# Computational notebook: an antibody Fv against a phage side tail fibre repeat

The target is the bacteriophage lambda Stf side tail fibre-repeat-2 domain, from an uncultured Caudovirales phage.

Target sequence: MATGFPAATGDVLTANMFNGLITFTVGSDKTDDYTVVLTDQYQTLIPMNKATAVAFKIPTDASVAFPVGTAITILNKGAGVCTISAVTSGTTTVLSAGAVAASPTLAQYKSAVAIKTAVNQWYIVGAIA

Starting antibody, VH and VL: VH: EVQLQQSGPELVQPGASVKISCKTSGYDFTGFFMHWVKQSHGKSLEWIGGIFPGDDLISYKQSFKDKATLTVDKSSSTAYMELNSLTSEDSAVYYCATQGFHYWGQGTLVTVSA VL: DILLTQSPAILSVSPGERVSFSCRASQSVSYILHWFQQRINGSPRLLIEYAKDLLSGIPSRFSGSGSGTDFTLTINSVESEDIADYYCQQNGKTPLTFGSGTKLEIK

This is the structural model for those sequences.
């Protein structure tokens, strides 16, 4: 979660909050399947670290209401290939360059950004296969 | 309720073209890929390609790249597949499918010659 | 292209028996493996997505397991309405591919 976020009406903008807009908050390593939560929208890098295959999951808007424009960075540290997929494929569309409808994957030490572009629509951009 | 209604059966001559329609209702047509799948009699399913109407993004299986043309009409929420230069090997049932293959059309039988 | 090999081609079982369908991928597809049922004269119907996630409205007697290259669909207690062809599909890599299919028959 980015430093000092979420902000509330009437909060004082501190230097720490302002500086937090320009750097990632590095999350804890995920050692099993992970579904992003709302606080991950605040400039968070999510490290995946499992020795075998692992899922990085994107929930429906009804479950977690990310605003359009949300960007979440994914880094696979683990030896297991990380698959980026929707929790519910009939509701959430996960798109990637060159993969069309295929679910993108991240090999060890590769990274990508999940970008919400519309209601229940996400593009995955980066070193995916 | 999501519905995909395909156009009716086609009996065509070799060398002709056919355009199959897939009219949709009950979901956001521009938010999901529309896939096309071929099933020859007694054979497995074969993915032809997909089109994302929101961005006109299209992907084809290489073997269908010169055989099939995928298009959409957003105003009528209808997807189309045109097959050209038909041969007997193109005789099959063709399906449209969307929302991650959660919903399928009823299939369109294409029979070439005889 | 990722080849999905289903075995056996035909399963013949009695009502109430447990049956398992095998799908083997020529290279790893991680968890991106889906199972479809196709009854005679019908369109394919998605049963399980992402190897193990049962779709809403599908009877709980169906289950899926596996990852990487080896996947299994299981029906705990076969019913007559389960007579159909069963296909696995991967969409982890383009082109998307389907398995050769397994026909389920009831003795």
């Amino acid at each position: 979660m980015a430093t000092g976020f979420p902000a509330a009406t009437g909060d004082v903008l501190t230097a720490n909050m302002f500086n937090g807009l320009i750097t990632f908050t590095v999350g804890s390593d995920k050692t099993d399947d992970y579904t992003v939560v709302l606080t991950d929208q605040y400039q968070t890098l999510i490290p995946m670290n499992k020795a075998t295959a692992v899922a990085f999951k994107i929930p429906t808007d009804a479950s977690v209401a990310f605003p359009v424009g949300t960007a979440i960075t994914i880094l696979n540290k683990g030896a297991g290939v990380c698959t980026i997929s929707a929790v519910t494929s009939g509701t959430t569309t996960v798109l990637s360059a060159g993969a069309v409808a295929a679910s993108p994957t991240l090999a060890q030490y590769k990274s990508a950004v999940a970008i919400k572009t519309a209601v229940n629509q996400w593009y995955i951009v980066g070193a995916i296969a | 309720e999501v519905q995909l209604q395909q156009s009716g059966p086609e009996l065509v001559q070799p060398g002709a073209s056919v355009k199959i329609s897939c009219k949709t209702s009950g979901y956001d047509f521009t938010g999901f890929f529309m896939h096309w799948v071929k099933q020859s009699h007694g054979k497995s399913l074969e993915w032809i390609g997909g089109i994302f109407p929101g961005d006109d993004l299209i992907s084809y299986k290489q073997s269908f790249k010169d055989k099939a043309t995928l298009t959409v009409d957003k105003s009528s929420s209808t997807a189309y597949m045109e097959l050209n230069s038909l041969t007997s090997e193109d005789s099959a049932v063709y399906y449209c499918a969307t929302q991650g293959f959660h919903y399928w059309g009823q299939g369109t039988l294409v029979t070439v010659s005889a | 292209d990722i080849l999905l090999t289903q075995s056996p081609a035909i399963l013949s079982v009695s009502p109430g028996e447990r049956v398992s369908f095998s799908c083997r991928a020529s290279q790893s597809v991680s968890y991106i493996l889906h199972w479809f049922q196709q009854r005679i004269n019908g369109s394919p119907r998605l049963l399980i997505e992402y190897a193990k996630d049962l779709l809403s409205g599908i009877p709980s007697r169906f289950s899926g397991s596996g990852s990487g290259t080896d996947f299994t669909l299981t029906i705990n207690s076969v019913e007559s309405e389960d007579i159909a062809d069963y296909y696995c599909q991967q969409n982890g890599k383009t082109p998307l591919t389907f398995g050769s299919g397994t026909k389920l028959e009831i003795k």

All structures and outcomes here are computed, not measured: each verdict compares how favourably a structure prediction model rates the interface before and after a change. Residues are numbered sequentially along each chain.

## VH G100P

The first mutant replaces a glycine in CDR-H3 with proline. It is less likely to bind than the starting design, by the model, so the start remains the incumbent. G100 only brushes target S89, and the model finds no trustworthy placement for P100. Proline is bulkier and more rigid than glycine, which may be what this tight spot resists.

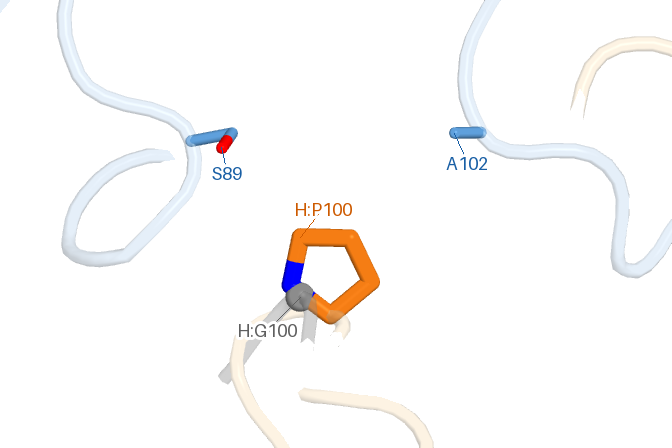
Close-up of VH G100P with target residues S89 and A102; the old side chain is gray, the new one orange and the target blue. Here and below, any dashes link polar atoms that lie close in one sampled model; the description keeps to bonds found in a majority of the models.

## VL G92H

This substitution puts histidine in place of a glycine in CDR-L3. By the model, the mutant is more likely to bind, and it becomes the incumbent. G92 has slight contact with target A102 and S103; H92 still touches both lightly and also reaches T83 and T105. A plausible reason is size: glycine has no side chain to offer, while histidine's ring can span more of the target's surface.

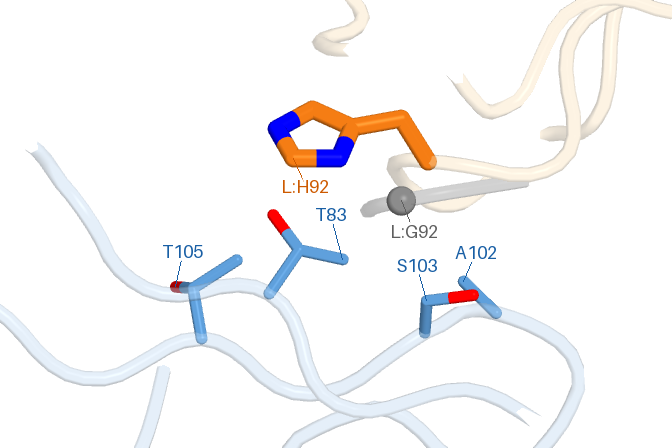
Close-up of VL G92H with target residues T83, A102, S103 and T105.

## VL Y31I

Here a CDR-L1 tyrosine becomes isoleucine. The mutant is far less likely to bind, by the model, and the incumbent stays. Y31 lies against target A55, K57 and T83 and hydrogen-bonds to S85, whereas I31 has no reliable modelled position. Isoleucine is greasy enough for the packing but has no hydroxyl for the hydrogen bond and no aromatic ring, and that loss probably matters.

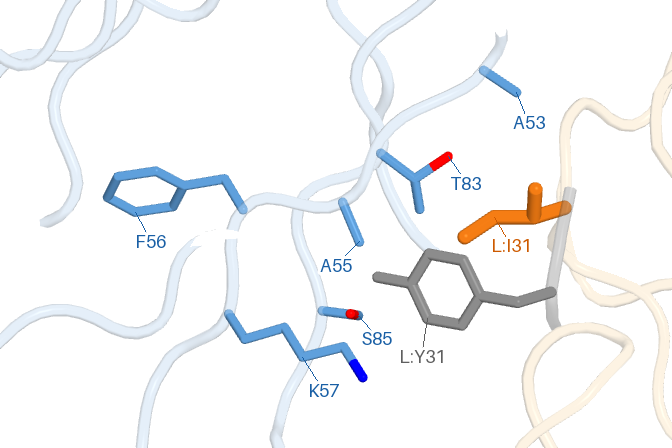
Close-up of VL Y31I with target residues A53, A55, F56, K57, T83 and S85.

## VL S30H

Next door in CDR-L1, serine is exchanged for histidine. By the model this mutant is much less likely to bind, and the substitution is not kept. S30 makes only faint contact with target A53 and T83, so little is given up directly. The model cannot place H30 with confidence, and the contacts do not explain so large a drop; the larger ring may simply lack room beside the present neighbours.

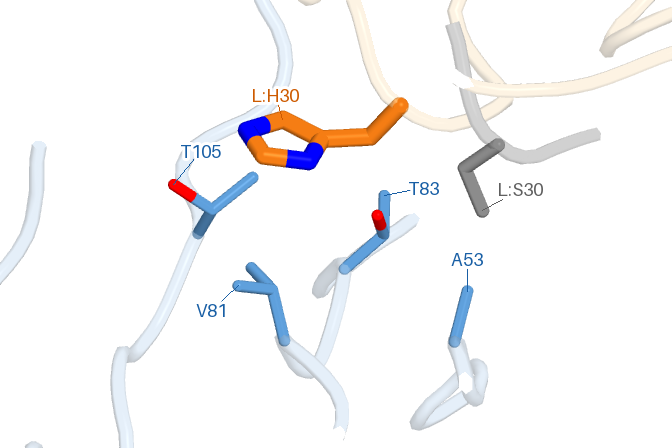
Close-up of VL S30H with target residues A53, V81, T83 and T105.

## VH F33A, VL S30H and VL I32Y

Three substitutions arrive together: phenylalanine to alanine in CDR-H1, and serine to histidine and isoleucine to tyrosine in CDR-L1. This mutant is more likely to bind, by the model, and all three are carried forward.

VH F33 packs against target L95, V100 and A101, while A33 keeps only a light touch on V100. On the light chain, H30 now rests on V81, T83 and T105. I32 covers T83 and S103; Y32 keeps both, adds P104 and T105, and hydrogen-bonds through its side chain to the backbone of I84 and P104. VH H35 also gains packing on A101, while VH F52 loses its contacts with T93 and Q121.

The light chain's gains may outweigh the heavy chain's losses, tyrosine offering both a ring and a polar group. The trio cannot be divided into individual credits, but H30, unfavourable alone, is evidently tolerated in this company.

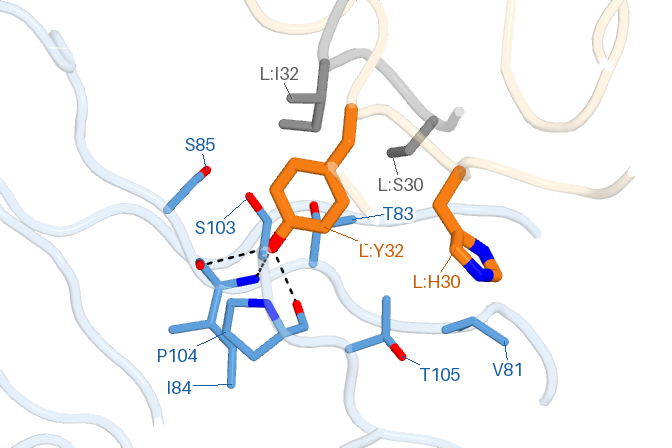
Close-up of VL I32Y and VL S30H with target residues V81, T83, I84, S85, S103, P104 and T105.

## VH Q99F, VH H102D and VL N91G

Another triple changes two CDR-H3 residues, glutamine to phenylalanine and histidine to aspartate, and one in CDR-L3, asparagine to glycine. It is far less likely to bind, by the model, and none of the three is kept.

In the incumbent, VH Q99 packs on target G90 and hydrogen-bonds to its backbone. VH H102 does the same and also hydrogen-bonds to S89, while VL N91 hydrogen-bonds to S103 through both backbone and side chain. None of the replacements is placed with confidence. Each swap removes or alters a polar side chain where the target is met by hydrogen bonds, a likely liability, though the blame cannot be apportioned.

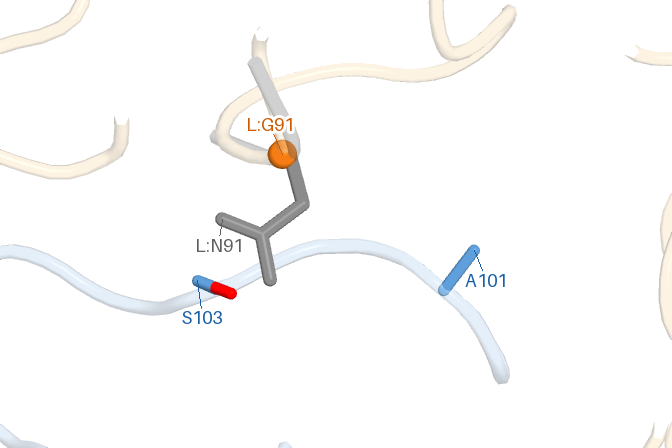
Close-up of VL N91G with target residues A101 and S103.

## VL Y50K

In CDR-L2, tyrosine gives way to lysine. The mutant is less likely to bind, by the model, and Y50 stays. Y50 packs on target S85 and S89. K50 keeps S85 and gains a side-chain hydrogen bond to the backbone of A86, but loses S89. Nearby, VL E49 drops its hydrogen bond to the S89 backbone and VL D53 its salt bridge with target K57. Bringing a positive charge into the neighbourhood of that pairing may disturb it.

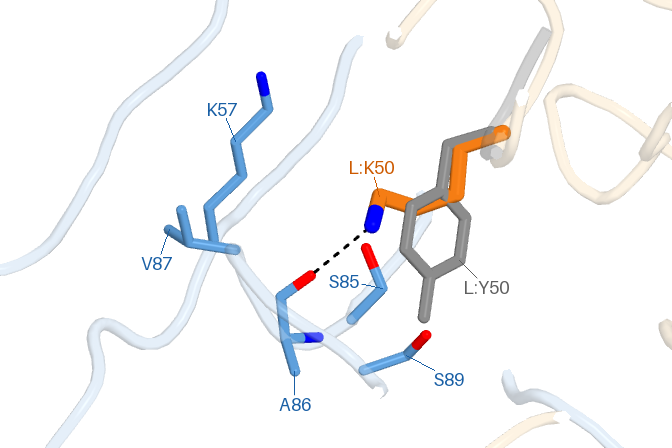
Close-up of VL Y50K with target residues K57, S85, A86, V87 and S89.

## VH G100T

The CDR-H3 glycine is tried as threonine. By the model, binding becomes less likely, and glycine is retained. T100 actually gains contact: it packs on target S89 and hydrogen-bonds to its side chain and backbone. Meanwhile VH Q99 loses both its packing and its hydrogen bond at G90, and VL E49 loses its bond to the S89 backbone. The added side chain seems to win its own contacts at its neighbours' expense.

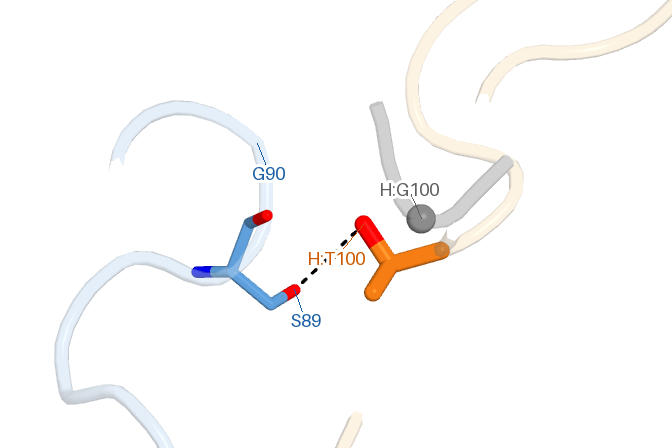
Close-up of VH G100T with target residues S89 and G90.

## VH H102Q

Histidine in CDR-H3 becomes glutamine. This mutant, too, is less likely to bind, by the model, leaving the incumbent unchanged. H102 hydrogen-bonds to target S89 and to the backbone of G90, and packs on G90; Q102 merely grazes G90. VL E49 also loses its hydrogen bond to the S89 backbone. Glutamine is polar but not aromatic, so polarity alone appears not to replace histidine's ring.

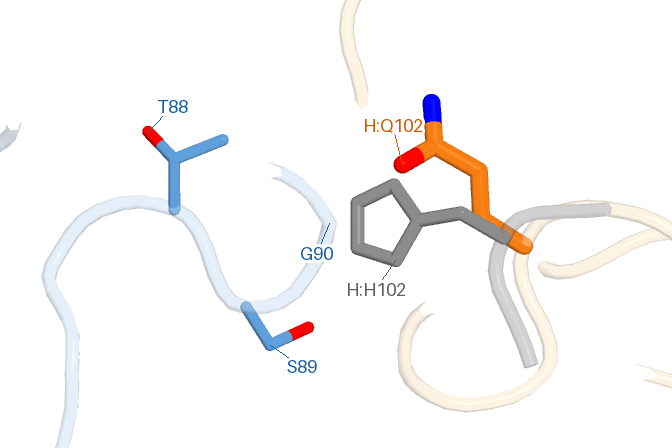
Close-up of VH H102Q with target residues T88, S89 and G90.

## VL H92S

The histidine carried in CDR-L3 is now swapped for serine. The result is a mutant far less likely to bind, by the model, and H92 is kept. In the incumbent, H92 hydrogen-bonds to the backbone of target S103 through both its backbone and its side chain, and packs on T105. S92 has only slight contact with S103, and VH H35 loses its packing on A101. Serine is probably too small to cover the same ground.

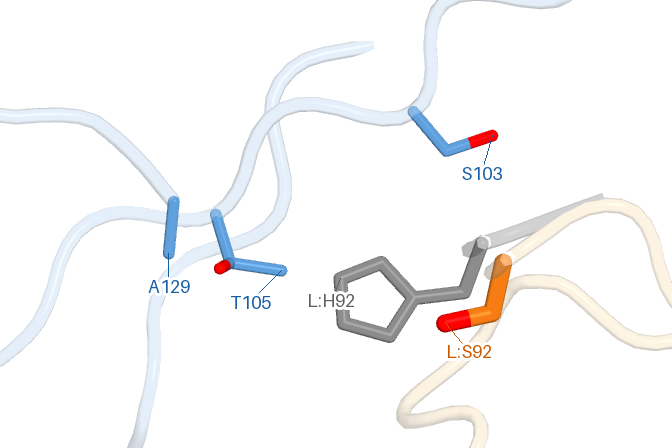
Close-up of VL H92S with target residues S103, T105 and A129.

## VL E49Y

This substitution exchanges a framework glutamate beside CDR-L2 for tyrosine. The mutant is less likely to bind, by the model, and E49 remains. E49 hydrogen-bonds to both the side chain and the backbone of target S89. Y49 packs on S89 instead and hydrogen-bonds to the backbone of V87, while VH Q99 loses its hydrogen bond to the G90 backbone. Glutamate's compact, charged group may suit the polar serine better than a bulky ring.

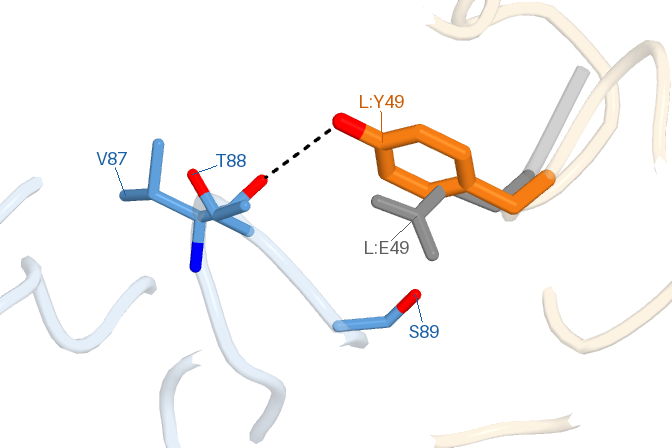
Close-up of VL E49Y with target residues V87, T88 and S89.

## VL Y32W

Tyrosine in CDR-L1 is replaced by tryptophan, one aromatic for another. By the model, this mutant is much less likely to bind; Y32 stays. Y32 packs on target T83, S103, P104 and T105 and hydrogen-bonds to the backbone of I84 and P104. W32 has no dependable modelled position. Tryptophan is larger and lacks the hydroxyl, and either difference could be at fault.

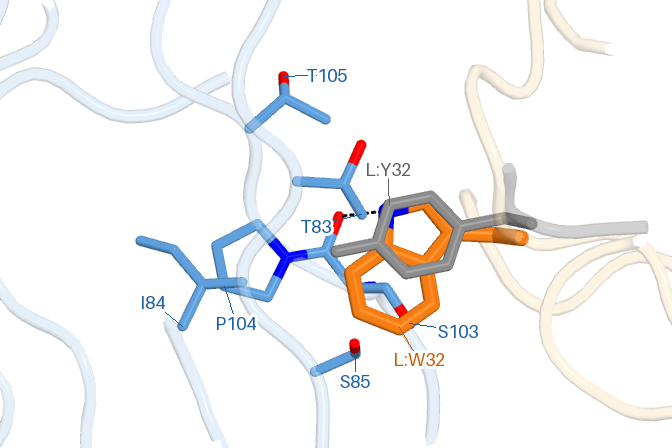
Close-up of VL Y32W with target residues T83, I84, S85, S103, P104 and T105.

## VH G50D, VH S59N and VH G100Y

Three heavy-chain substitutions come together: glycine to aspartate and serine to asparagine in CDR-H2, and glycine to tyrosine in CDR-H3. The mutant is far less likely to bind, by the model, and all three are dropped.

G50 and S59 each brush target V100; D50 adds a faint touch on A101, and N59 changes nothing visible. Y100 packs on S89 and T93 and hydrogen-bonds to the backbone of V94. Against that, VH Q99 loses its packing and hydrogen bond at G90, and VH H35 its packing on A101. Crowding by the large Y100 is one possible cause, but the three effects cannot be separated.

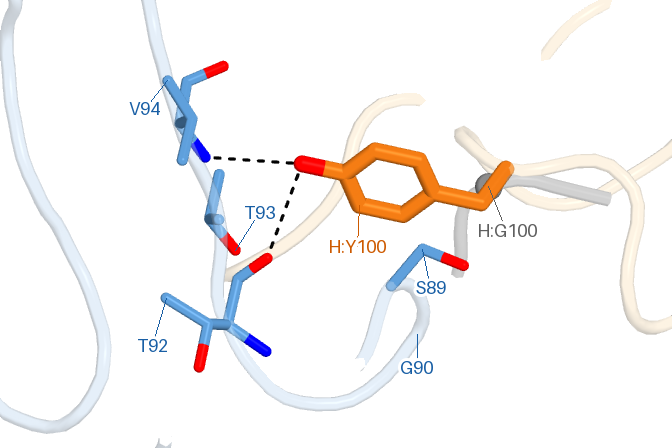
Close-up of VH G100Y with target residues S89, G90, T92, T93 and V94.

## VH F32V, VH G100E and VL Y50W

This triple changes phenylalanine to valine in CDR-H1, glycine to glutamate in CDR-H3 and tyrosine to tryptophan in CDR-L2. Again the mutant is far less likely to bind, by the model, and the incumbent stands. VH F32 packs on target G90 and T91, VH G100 touches S89 lightly, and VL Y50 packs on S85 and S89. All three replacements lack a confident placement. Every one alters side-chain size at a close contact, which may contribute, but no single culprit can be named.

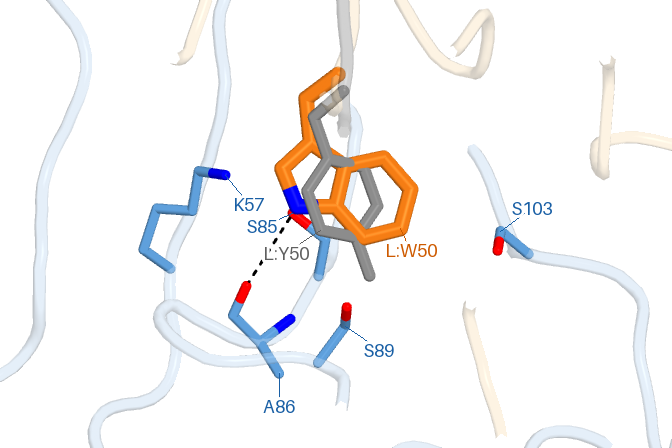
Close-up of VL Y50W with target residues K57, S85, A86, S89 and S103.

## VH S59D

Serine in CDR-H2 becomes aspartate. The mutant is more likely to bind, by the model, and becomes the new incumbent. S59 only skims target V100, while D59 packs on it, perhaps because its side chain is larger. Yet VH H35 loses its packing on A101 and VL H92 its packing on T105. A charged residue against valine is not an obvious gain, so the contacts only partly explain the outcome.

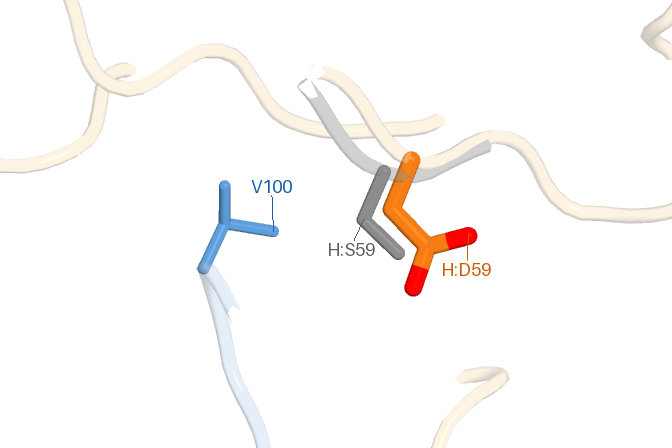
Close-up of VH S59D with target residue V100.

## VH F32Y

In CDR-H1, phenylalanine is changed to tyrosine, adding a single hydroxyl. By the model, the mutant is less likely to bind, and F32 is retained. F32 packs on target G90 and T91; Y32 keeps T91 and hydrogen-bonds to its backbone, but gives up G90. Elsewhere, VL H92 regains T105 and VL T94 packs on A101. Losing the nonpolar contact with G90 may count, though the contacts as a whole do not account for the verdict.

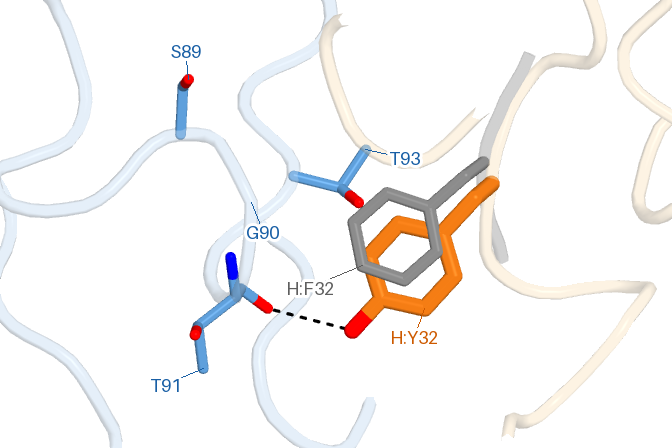
Close-up of VH F32Y with target residues S89, G90, T91 and T93.

## The final design

The overall best is the VH S59D mutant, which carries VH F33A and S59D with VL S30H, I32Y and G92H. By the model it is far more likely to bind than the start, and its interface is predicted with confidence.

Final antibody, VH and VL: VH: EVQLQQSGPELVQPGASVKISCKTSGYDFTGFAMHWVKQSHGKSLEWIGGIFPGDDLIDYKQSFKDKATLTVDKSSSTAYMELNSLTSEDSAVYYCATQGFHYWGQGTLVTVSA VL: DILLTQSPAILSVSPGERVSFSCRASQSVHYYLHWFQQRINGSPRLLIEYAKDLLSGIPSRFSGSGSGTDFTLTINSVESEDIADYYCQQNHKTPLTFGSGTKLEIK

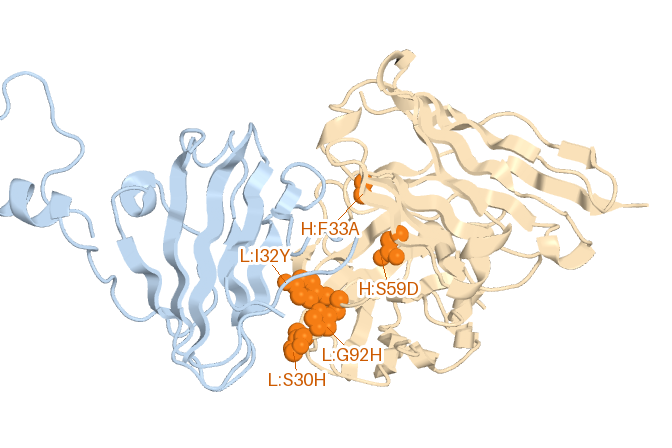
The whole final complex, with the target pale blue, the binder pale orange and the side chains that differ from the start shown as orange spheres.

## What this target wants from a binder

The predictions favor a polar grip on the target's S89–G90 loop. VH H102 and VL E49 supply it, and glutamine and tyrosine, respectively, are poorer substitutes. VH Q99 contributes contacts there too, but was changed only in company. VH 100 should stay glycine: proline and threonine each do worse alone, and tyrosine and glutamate appear only in failing combinations. VH 32 favors phenylalanine over tyrosine.

Around T83 and the S103–T105 stretch, the light chain wants aromatic side chains of the right size that can also hydrogen-bond. Tyrosine suits VL 31 and 32, where isoleucine and tryptophan, respectively, do much worse. Histidine suits VL 92 better than glycine or serine. Tyrosine at VL 50 is preferred to lysine, with tryptophan untested alone.

Some lessons depend on context. Histidine at VL 30 is harmful alone but acceptable alongside VH F33A and VL I32Y, whose separate effects remain unknown. Aspartate at VH 59, facing V100, is favored over serine for reasons only partly visible. Above all, the predictions advise against judging a substitution by its own new contacts: VH G100T gains several, yet its neighbours lose theirs and the design is predicted to suffer.